User: What is the target, and where does the binder sit?

Expert: It is a DUF779 domain-containing protein from Betaproteobacteria. The site spans loops, strands and parts of helices, mixing hydrophobic side chains with glycines and charged residues. None of these binders has been made or assayed, so structures and outcomes alike are computed.

User: The binder is an antibody Fv, numbered sequentially along each chain.

Target: MAIQRVVASDAALNLINDLKLRHGELIFHQSGGCCDGSAPMCFAAGEFMLGDADILLGEIGNVPFYMSKSQYEYWKHTQLIIDAIPGNGGMFSLERPSGLRFITRSRLFTDEELSDL

Starting design: VH: DVQLQESGPSLVKPSQTLSLTCSVTGDSVTRRLWSWIRKFPGNRLEYMGYVDLEGNPTYNPSLKSRISITRDTSKNQYYLDLNSVTTEDTATYYCANAHGEYWGQGTLVTVSA VL: DIVLTQSPATLSVTPGNSVSLSCRASQSVVDLLHWYQQKSHESPRLLIKFATTLLSGIPSRFSGSGSGTDFTLSINSVETEDFGMYFCQQNFGDHVTFGGGTKLEIK

The predicted pose of the binder on its target:
């Protein structure tokens, strides 16, 4: 089974499905940061300007998940696990009216997982 | 090529309502989050508020009692109303998408007796 | 309110030299900190989003660093078109604020 660099919890997948029904095609952008509690941002496709330095890390719930090259260098040994918890989403992120927010959790890849990437 | 253009009066008397229009071309007003920002004399910027994809506004708390941001999807425009203005509301007013990627050219509004 | 304090207020530099502009937040904004340039008679221009991510079309001599409360905009080898005002902006929590700005001027 291919190892994914980004995955989502069931709670995050449920929120993604709700947002797709309301807004159509979505994208995620990891906001940066270095620590737990970093906020992945959820935007409607075409609403947010992607730059030359943004890369596609993978997909969650069939939604593309982007990150900057500089953030990738920080996170590249880590699997990102996108969760949804009670709270306010980041300003301008689509989940904000829902009373839920996306949050990035992480774990280090094992040496075997890294070799399979 | 999203383009924004502010329009409205350049002079408003104290205690009146300042009303500005932002005309959006190159995209639908329903597809982005739209904001108003103003720049005071002395180069201080203030974020006034924005409307989300569903038209729900969020306002700067310091303005909350006086401000209204609305949109008209049929005209592809969104609006600023600022009530009970004083000379301290003299500023250049900008419309922009909430992410700050596209800006209008700005319009100077002077509040003077 | 989250207060963003920019320093210095004015920075004089000879073209070709490198500079760093500081933005300090009164409480953590994680990385929801953005940098704008505004030249005379122009609208603000977004340079860097989320503390470190350079927007498309912005010269690579611009870079951003920091997280939490301390942020830096760096310009490697300043060019004459870089002179103007620089503002930081945060969108953490419920209220967007700007810093007071740094004026970058020719020495």

What happens with heavy-chain A98W and light-chain D31Q?

Expert: This variant is predicted to bind more weakly than the start. Heavy-chain Ala98 originally rests against target Phe92, and light-chain Asp31 hydrogen-bonds to the backbone of target Gly32. The variant cannot be placed reliably, so its contacts offer no explanation.

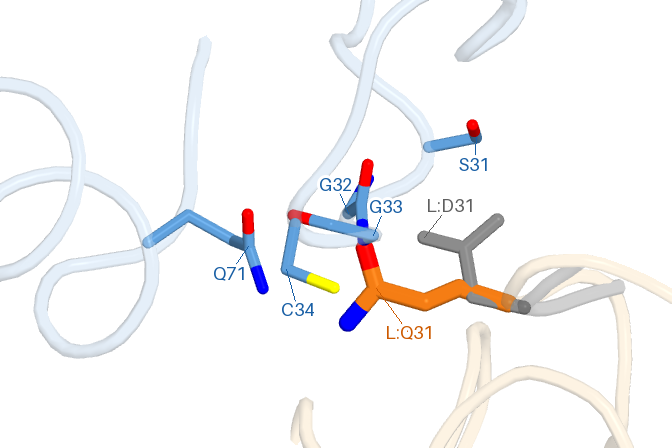
Light-chain D31Q is overlaid on the earlier pose near target Ser31 and Gly32, with the old side chain gray, the new orange and the target blue. Dashes in these pictures mark polar contacts in a single prediction; the discussion ignores those that don't recur across predictions.

User: What about heavy-chain L53M with light-chain L32M?

Expert: The pair is predicted to stabilize the complex and becomes the running best. Heavy-chain Met53 keeps target His23 and trades Leu94 for Ala44. Light-chain Leu32 only grazes target Ser31, whereas Met32 reaches Met41, and light-chain Val30 gains target Gly37. Flexible methionines may fit better, though neither edit is isolated.

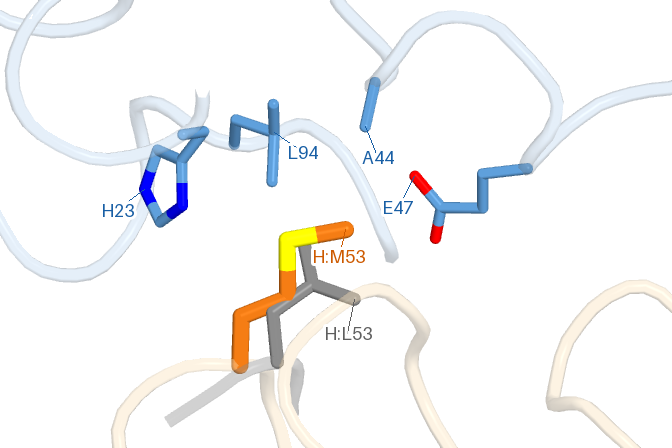
Heavy-chain L53M is shown with target His23, Ala44 and Leu94.

User: And heavy-chain M53S with H99M?

Expert: This is a poorer predicted binder than the running best. There, Met53 touches target His23 and Ala44, while His99 nestles among target Phe43, Glu47, Phe48 and Phe92. Lost packing is plausible, but the variant's position is uncertain.

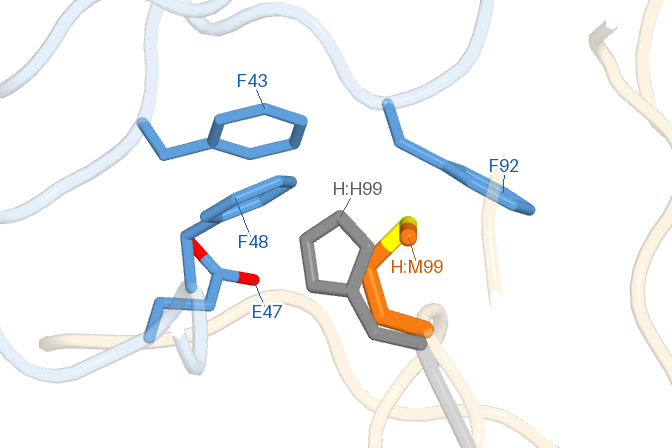
Heavy-chain H99M is shown with target Phe43, Glu47, Phe48 and Phe92.

User: How does heavy-chain E101F fare with light-chain L54N and S56V?

Expert: The variant is predicted to bind far more tightly, and all three edits carry forward. Heavy-chain Phe101 loses glutamate's hydrogen bond to the target backbone but still lies against Phe48 and Met49, hydrophobic neighbors that probably suit a ring. Light-chain Asn54 keeps a backbone bond to target Asp52 and adds further bonding and packing there. Light-chain Val56 gives up serine's bond to Asp52, and heavy-chain His99 its bond to target Glu47. The gain belongs to the set.

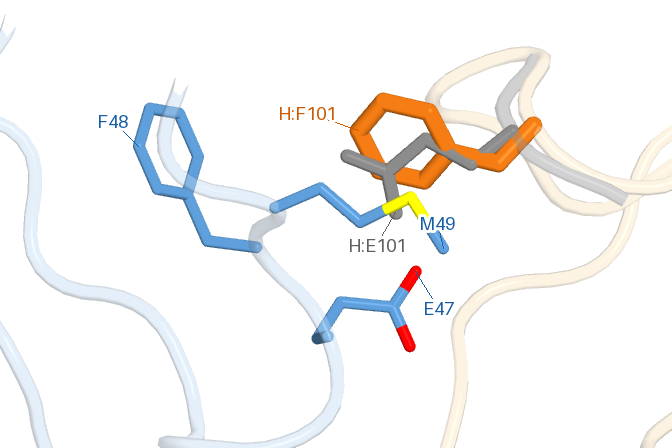
Heavy-chain E101F is shown with target Glu47, Phe48 and Met49.

User: What of heavy-chain R32D with light-chain D31K and T53N?

Expert: They are predicted to destabilize the complex greatly. In the running best, heavy-chain Arg32 forms a salt bridge with target Glu47, light-chain Asp31 bonds to target Gly32, and light-chain Thr53 meets target Gly51 and Ala53. No dependable pose emerges, although an aspartate near Glu47 could be repelled.

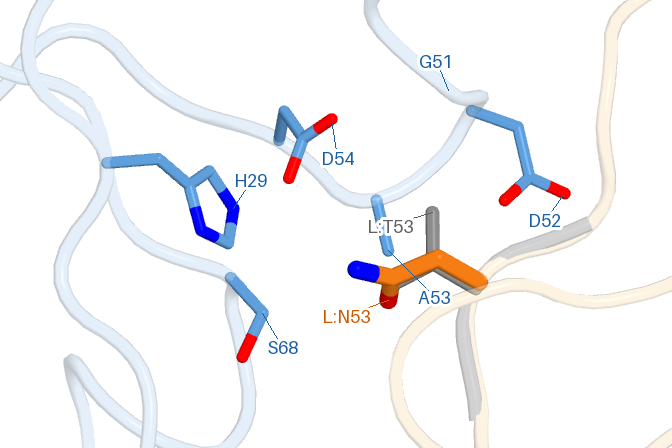
Light-chain T53N is overlaid on the earlier pose near target Gly51 and Ala53.

User: And heavy-chain L33A with light-chain D31Q?

Expert: This is a much poorer predicted binder. Heavy-chain Ala33 loses leucine's contact with target Phe92, presumably being too short. Light-chain Gln31 only skims the target, without aspartate's bond to Gly32. The salt bridge to target Glu47 and backbone bonds to Asp52 also disappear.

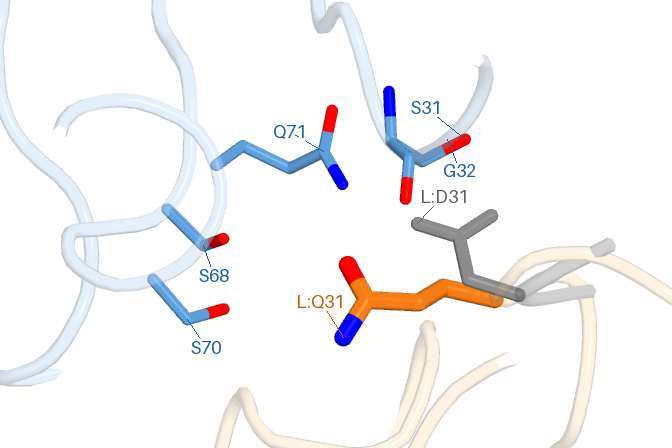
Light-chain D31Q is shown with target Ser31, Gly32, Ser70 and Gln71.

User: What does heavy-chain L33R do alone?

Expert: The variant is predicted to bind far more weakly. Arg33 retains leucine's packing against target Phe92, bonds to its backbone and pairs with Glu47. However, heavy-chain Arg32 loses its own bridge to Glu47, and heavy-chain Met53 leaves target Ala44. The adjacent arginines may compete for one carboxylate, so new contacts need not mean a net gain.

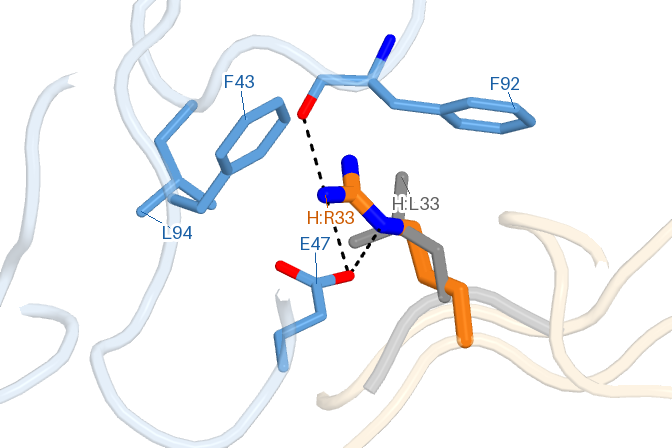
Heavy-chain L33R is shown with target Glu47 and Phe92.

User: How about heavy-chain Y50D with light-chain K49S?

Expert: These are predicted to destabilize the complex severely. Heavy-chain Tyr50 normally covers target Met91 and Phe92, while light-chain Lys49, a framework residue, pairs with target Asp54 and bonds to the Met49 backbone. Shorter side chains probably cannot do either job, but the variant has no trustworthy pose.

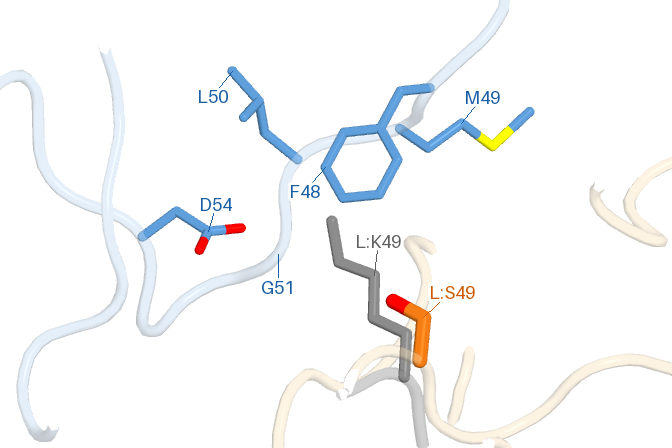
Light-chain K49S is shown with target Met49 and Asp54.

User: And heavy-chain F101R with Y102E?

Expert: The result is a far poorer predicted binder. Arg101 keeps target Met49 and bonds to the Gly46 backbone, but loses Phe48. Tyr102 brushes target Met49, whereas Glu102 finds no lasting partner. Charges seem ill suited to this hydrophobic patch.

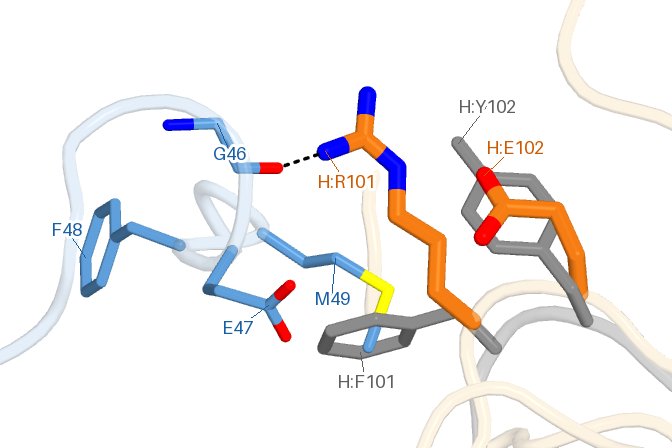
Heavy-chain F101R and Y102E are shown with target Gly46, Phe48 and Met49.

User: What about heavy-chain E54D?

Expert: It is predicted to stabilize the complex and joins the running best. Both acids form a salt bridge with target Arg22, so the contacts do not explain the gain. The shorter aspartate may sacrifice less freedom of motion on pairing.

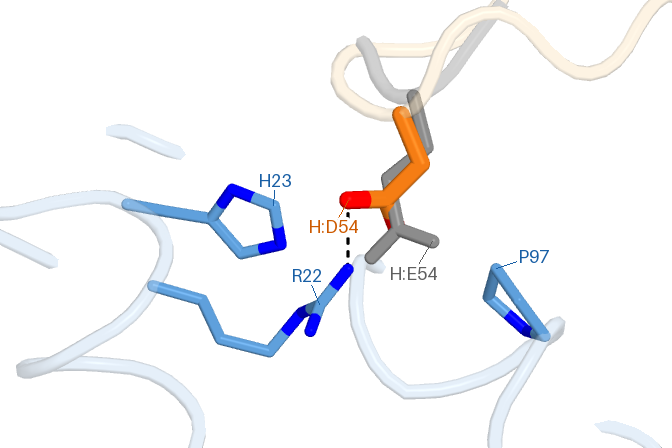
Heavy-chain E54D is shown with target Arg22 and His23.

User: And heavy-chain A98L?

Expert: This variant is predicted to bind much more weakly. Leu98 touches target Phe92 as alanine does, but heavy-chain Leu33 loses Phe92 and heavy-chain Tyr50 loses target Met91. The extra bulk probably crowds its neighbors off this loop.

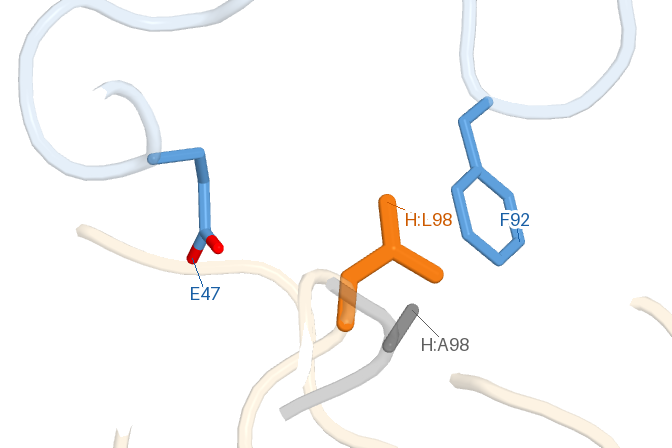
Heavy-chain A98L is shown with target Glu47 and Phe92.

User: What comes of light-chain V56L with G93K?

Expert: It is a better predicted binder and becomes the running best. Leu56 grazes target Leu50, like valine, and now Gly51 too. Lys93, like glycine, hardly reaches target Met91. Such faint contacts leave the improvement unexplained.

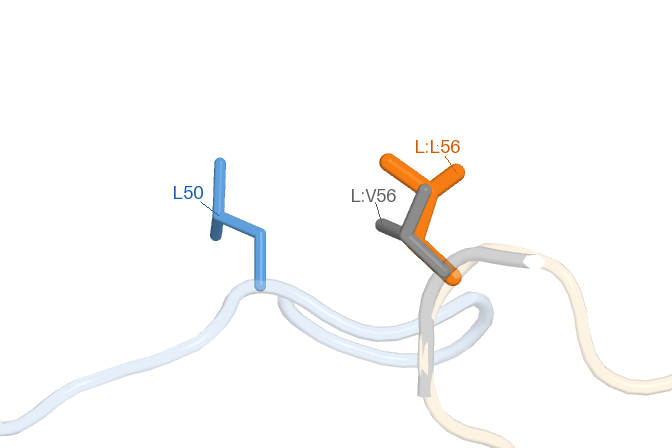
Light-chain V56L is shown with target Leu50.

User: How does heavy-chain H99K fare?

Expert: It is predicted to destabilize the complex. Lys99 keeps target Phe43 and Phe92, but exchanges packing against Glu47 for a bond to its backbone. Heavy-chain Leu33 loses its backbone bond to Glu47, and other packing against target Met91 and Ser31 lapses. Histidine's compact ring may fit better here.

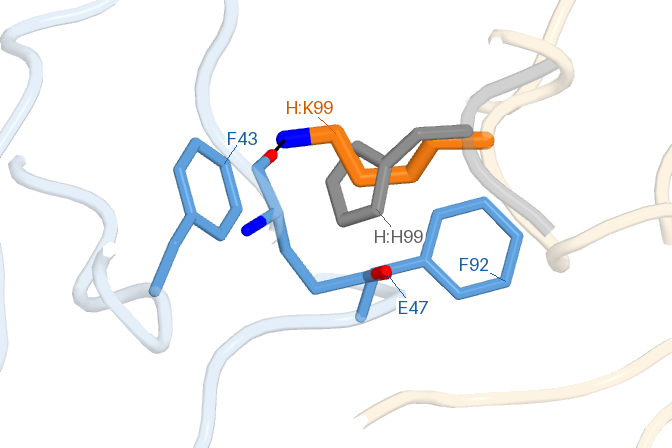
Heavy-chain H99K is shown with target Phe43, Glu47 and Phe92.

User: And heavy-chain R32Q with Y50W?

Expert: The variant is predicted to bind far more weakly. Neutral Gln32 still touches target Glu47 but lacks arginine's salt bridge and its bond to the Gly46 backbone. Trp50 keeps target Phe92 and loses Met91. Other heavy-chain contacts rearrange around Glu47, apparently without compensating, and either edit could be responsible.

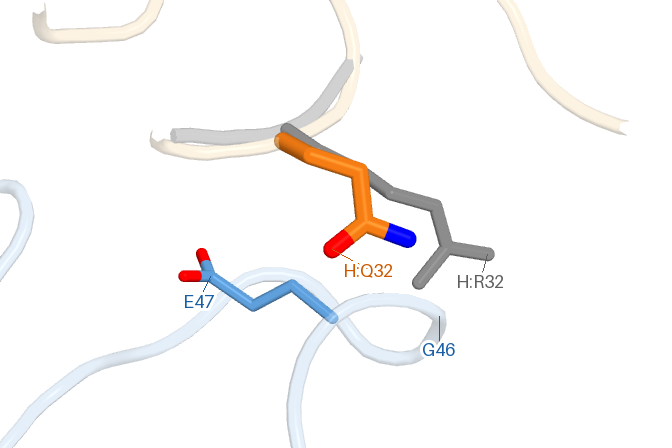
Heavy-chain R32Q is shown with target Gly46 and Glu47.

User: What about heavy-chain H99M with light-chain N91T?

Expert: That gives a poorer predicted binder. Heavy-chain Met99 holds target Phe43 and Phe92 but drops Glu47. Light-chain Thr91 meets Phe92 as asparagine does, while light-chain Val30 loses target Gly37. The two edits' effects cannot be separated.

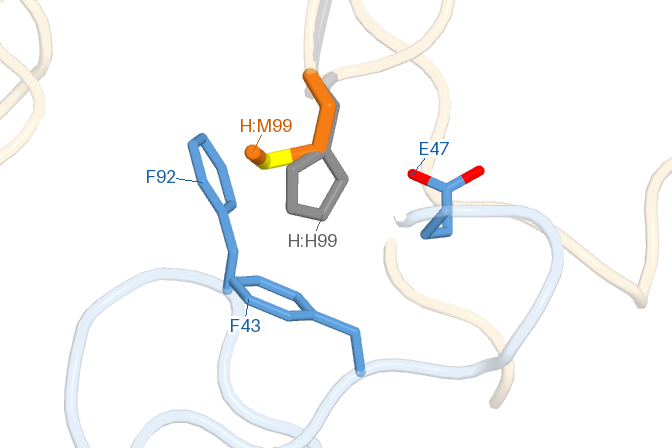
Heavy-chain H99M is shown with target Phe43, Glu47 and Phe92.

User: And heavy-chain H99Y with light-chain N54L?

Expert: Together they are predicted to destabilize the complex. Heavy-chain Tyr99 retains histidine's partners, and light-chain Leu54 keeps the backbone bonds to target Asp52 but loses the packing there. That loss or the larger ring could be the cost.

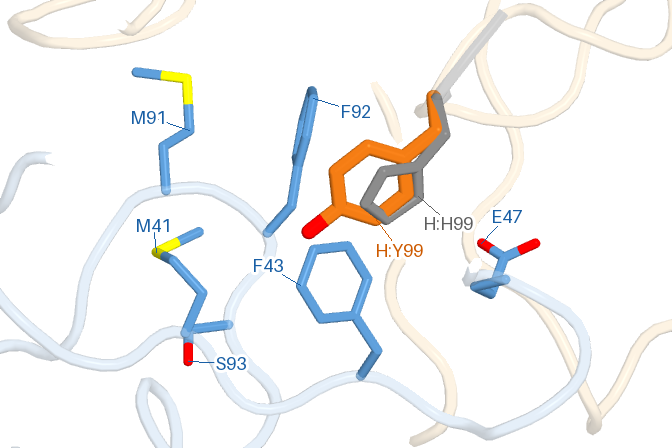
Heavy-chain H99Y is shown with target Phe43, Glu47 and Phe92.

User: What happens with heavy-chain M53L plus light-chain N54L and H95P?

Expert: This variant is predicted to bind more weakly. Heavy-chain Leu53 loses target Ala44, light-chain Leu54 again loses packing against target Asp52, and light-chain Pro95 gives up a faint touch on target Met91. Light-chain Asp94 gains a salt bridge to target Arg96, but heavy-chain contacts with target Glu47 and Met91 thin out, perhaps outweighing it.

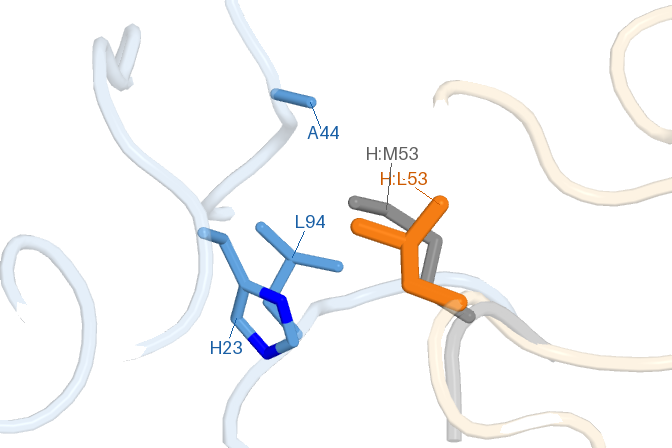
Heavy-chain M53L is shown with target His23, Ala44 and Leu94.

User: And light-chain N91Q?

Expert: It makes a poorer predicted binder. Both amides lie against target Phe92, but heavy-chain Asn97 loses its hydrogen bond to target Glu47. The longer side chain may nudge the neighboring loop.

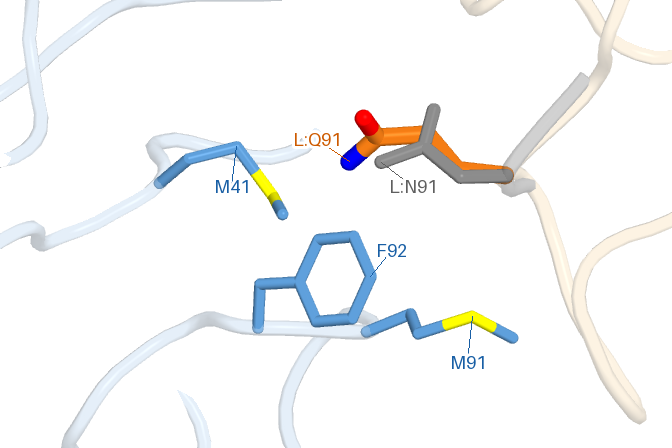
Light-chain N91Q is shown with target Met41, Met91 and Phe92.

User: Which design is best overall?

Expert: It carries heavy-chain L53M, E54D and E101F with light-chain L32M, L54N, S56L and G93K. It is predicted to bind far more tightly than the start, with a confidently modelled interface.

Final design: VH: DVQLQESGPSLVKPSQTLSLTCSVTGDSVTRRLWSWIRKFPGNRLEYMGYVDMDGNPTYNPSLKSRISITRDTSKNQYYLDLNSVTTEDTATYYCANAHGFYWGQGTLVTVSA VL: DIVLTQSPATLSVTPGNSVSLSCRASQSVVDMLHWYQQKSHESPRLLIKFATTNLLGIPSRFSGSGSGTDFTLSINSVETEDFGMYFCQQNFKDHVTFGGGTKLEIK

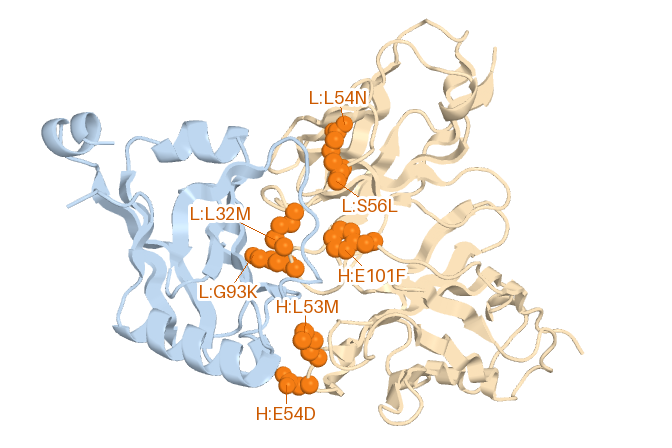
The final complex is shown with the target pale blue, the binder pale orange and the changed side chains as orange spheres.

User: What does this target want from a binder?

Expert: The predictions favor a snug enclosure of target Phe92 by heavy-chain Leu33, Tyr50, a small Ala98 and His99, plus light-chain Asn91. Around it they favor complementary charges: heavy-chain Arg32 for target Glu47, light-chain Lys49 for target Asp54, and a short acid, heavy-chain Asp54, for target Arg22.

On the evidence of combined edits, they also favor an aromatic heavy-chain Phe101 beside target Met49, methionines at heavy-chain 53 and light-chain 32, and short polar residues, light-chain Asp31 and Asn54, against target Gly32 and Asp52 respectively. They argue against added bulk at heavy-chain 98 or light-chain 91, arginine at heavy-chain 33, replacing heavy-chain His99, and removing the salt bridges.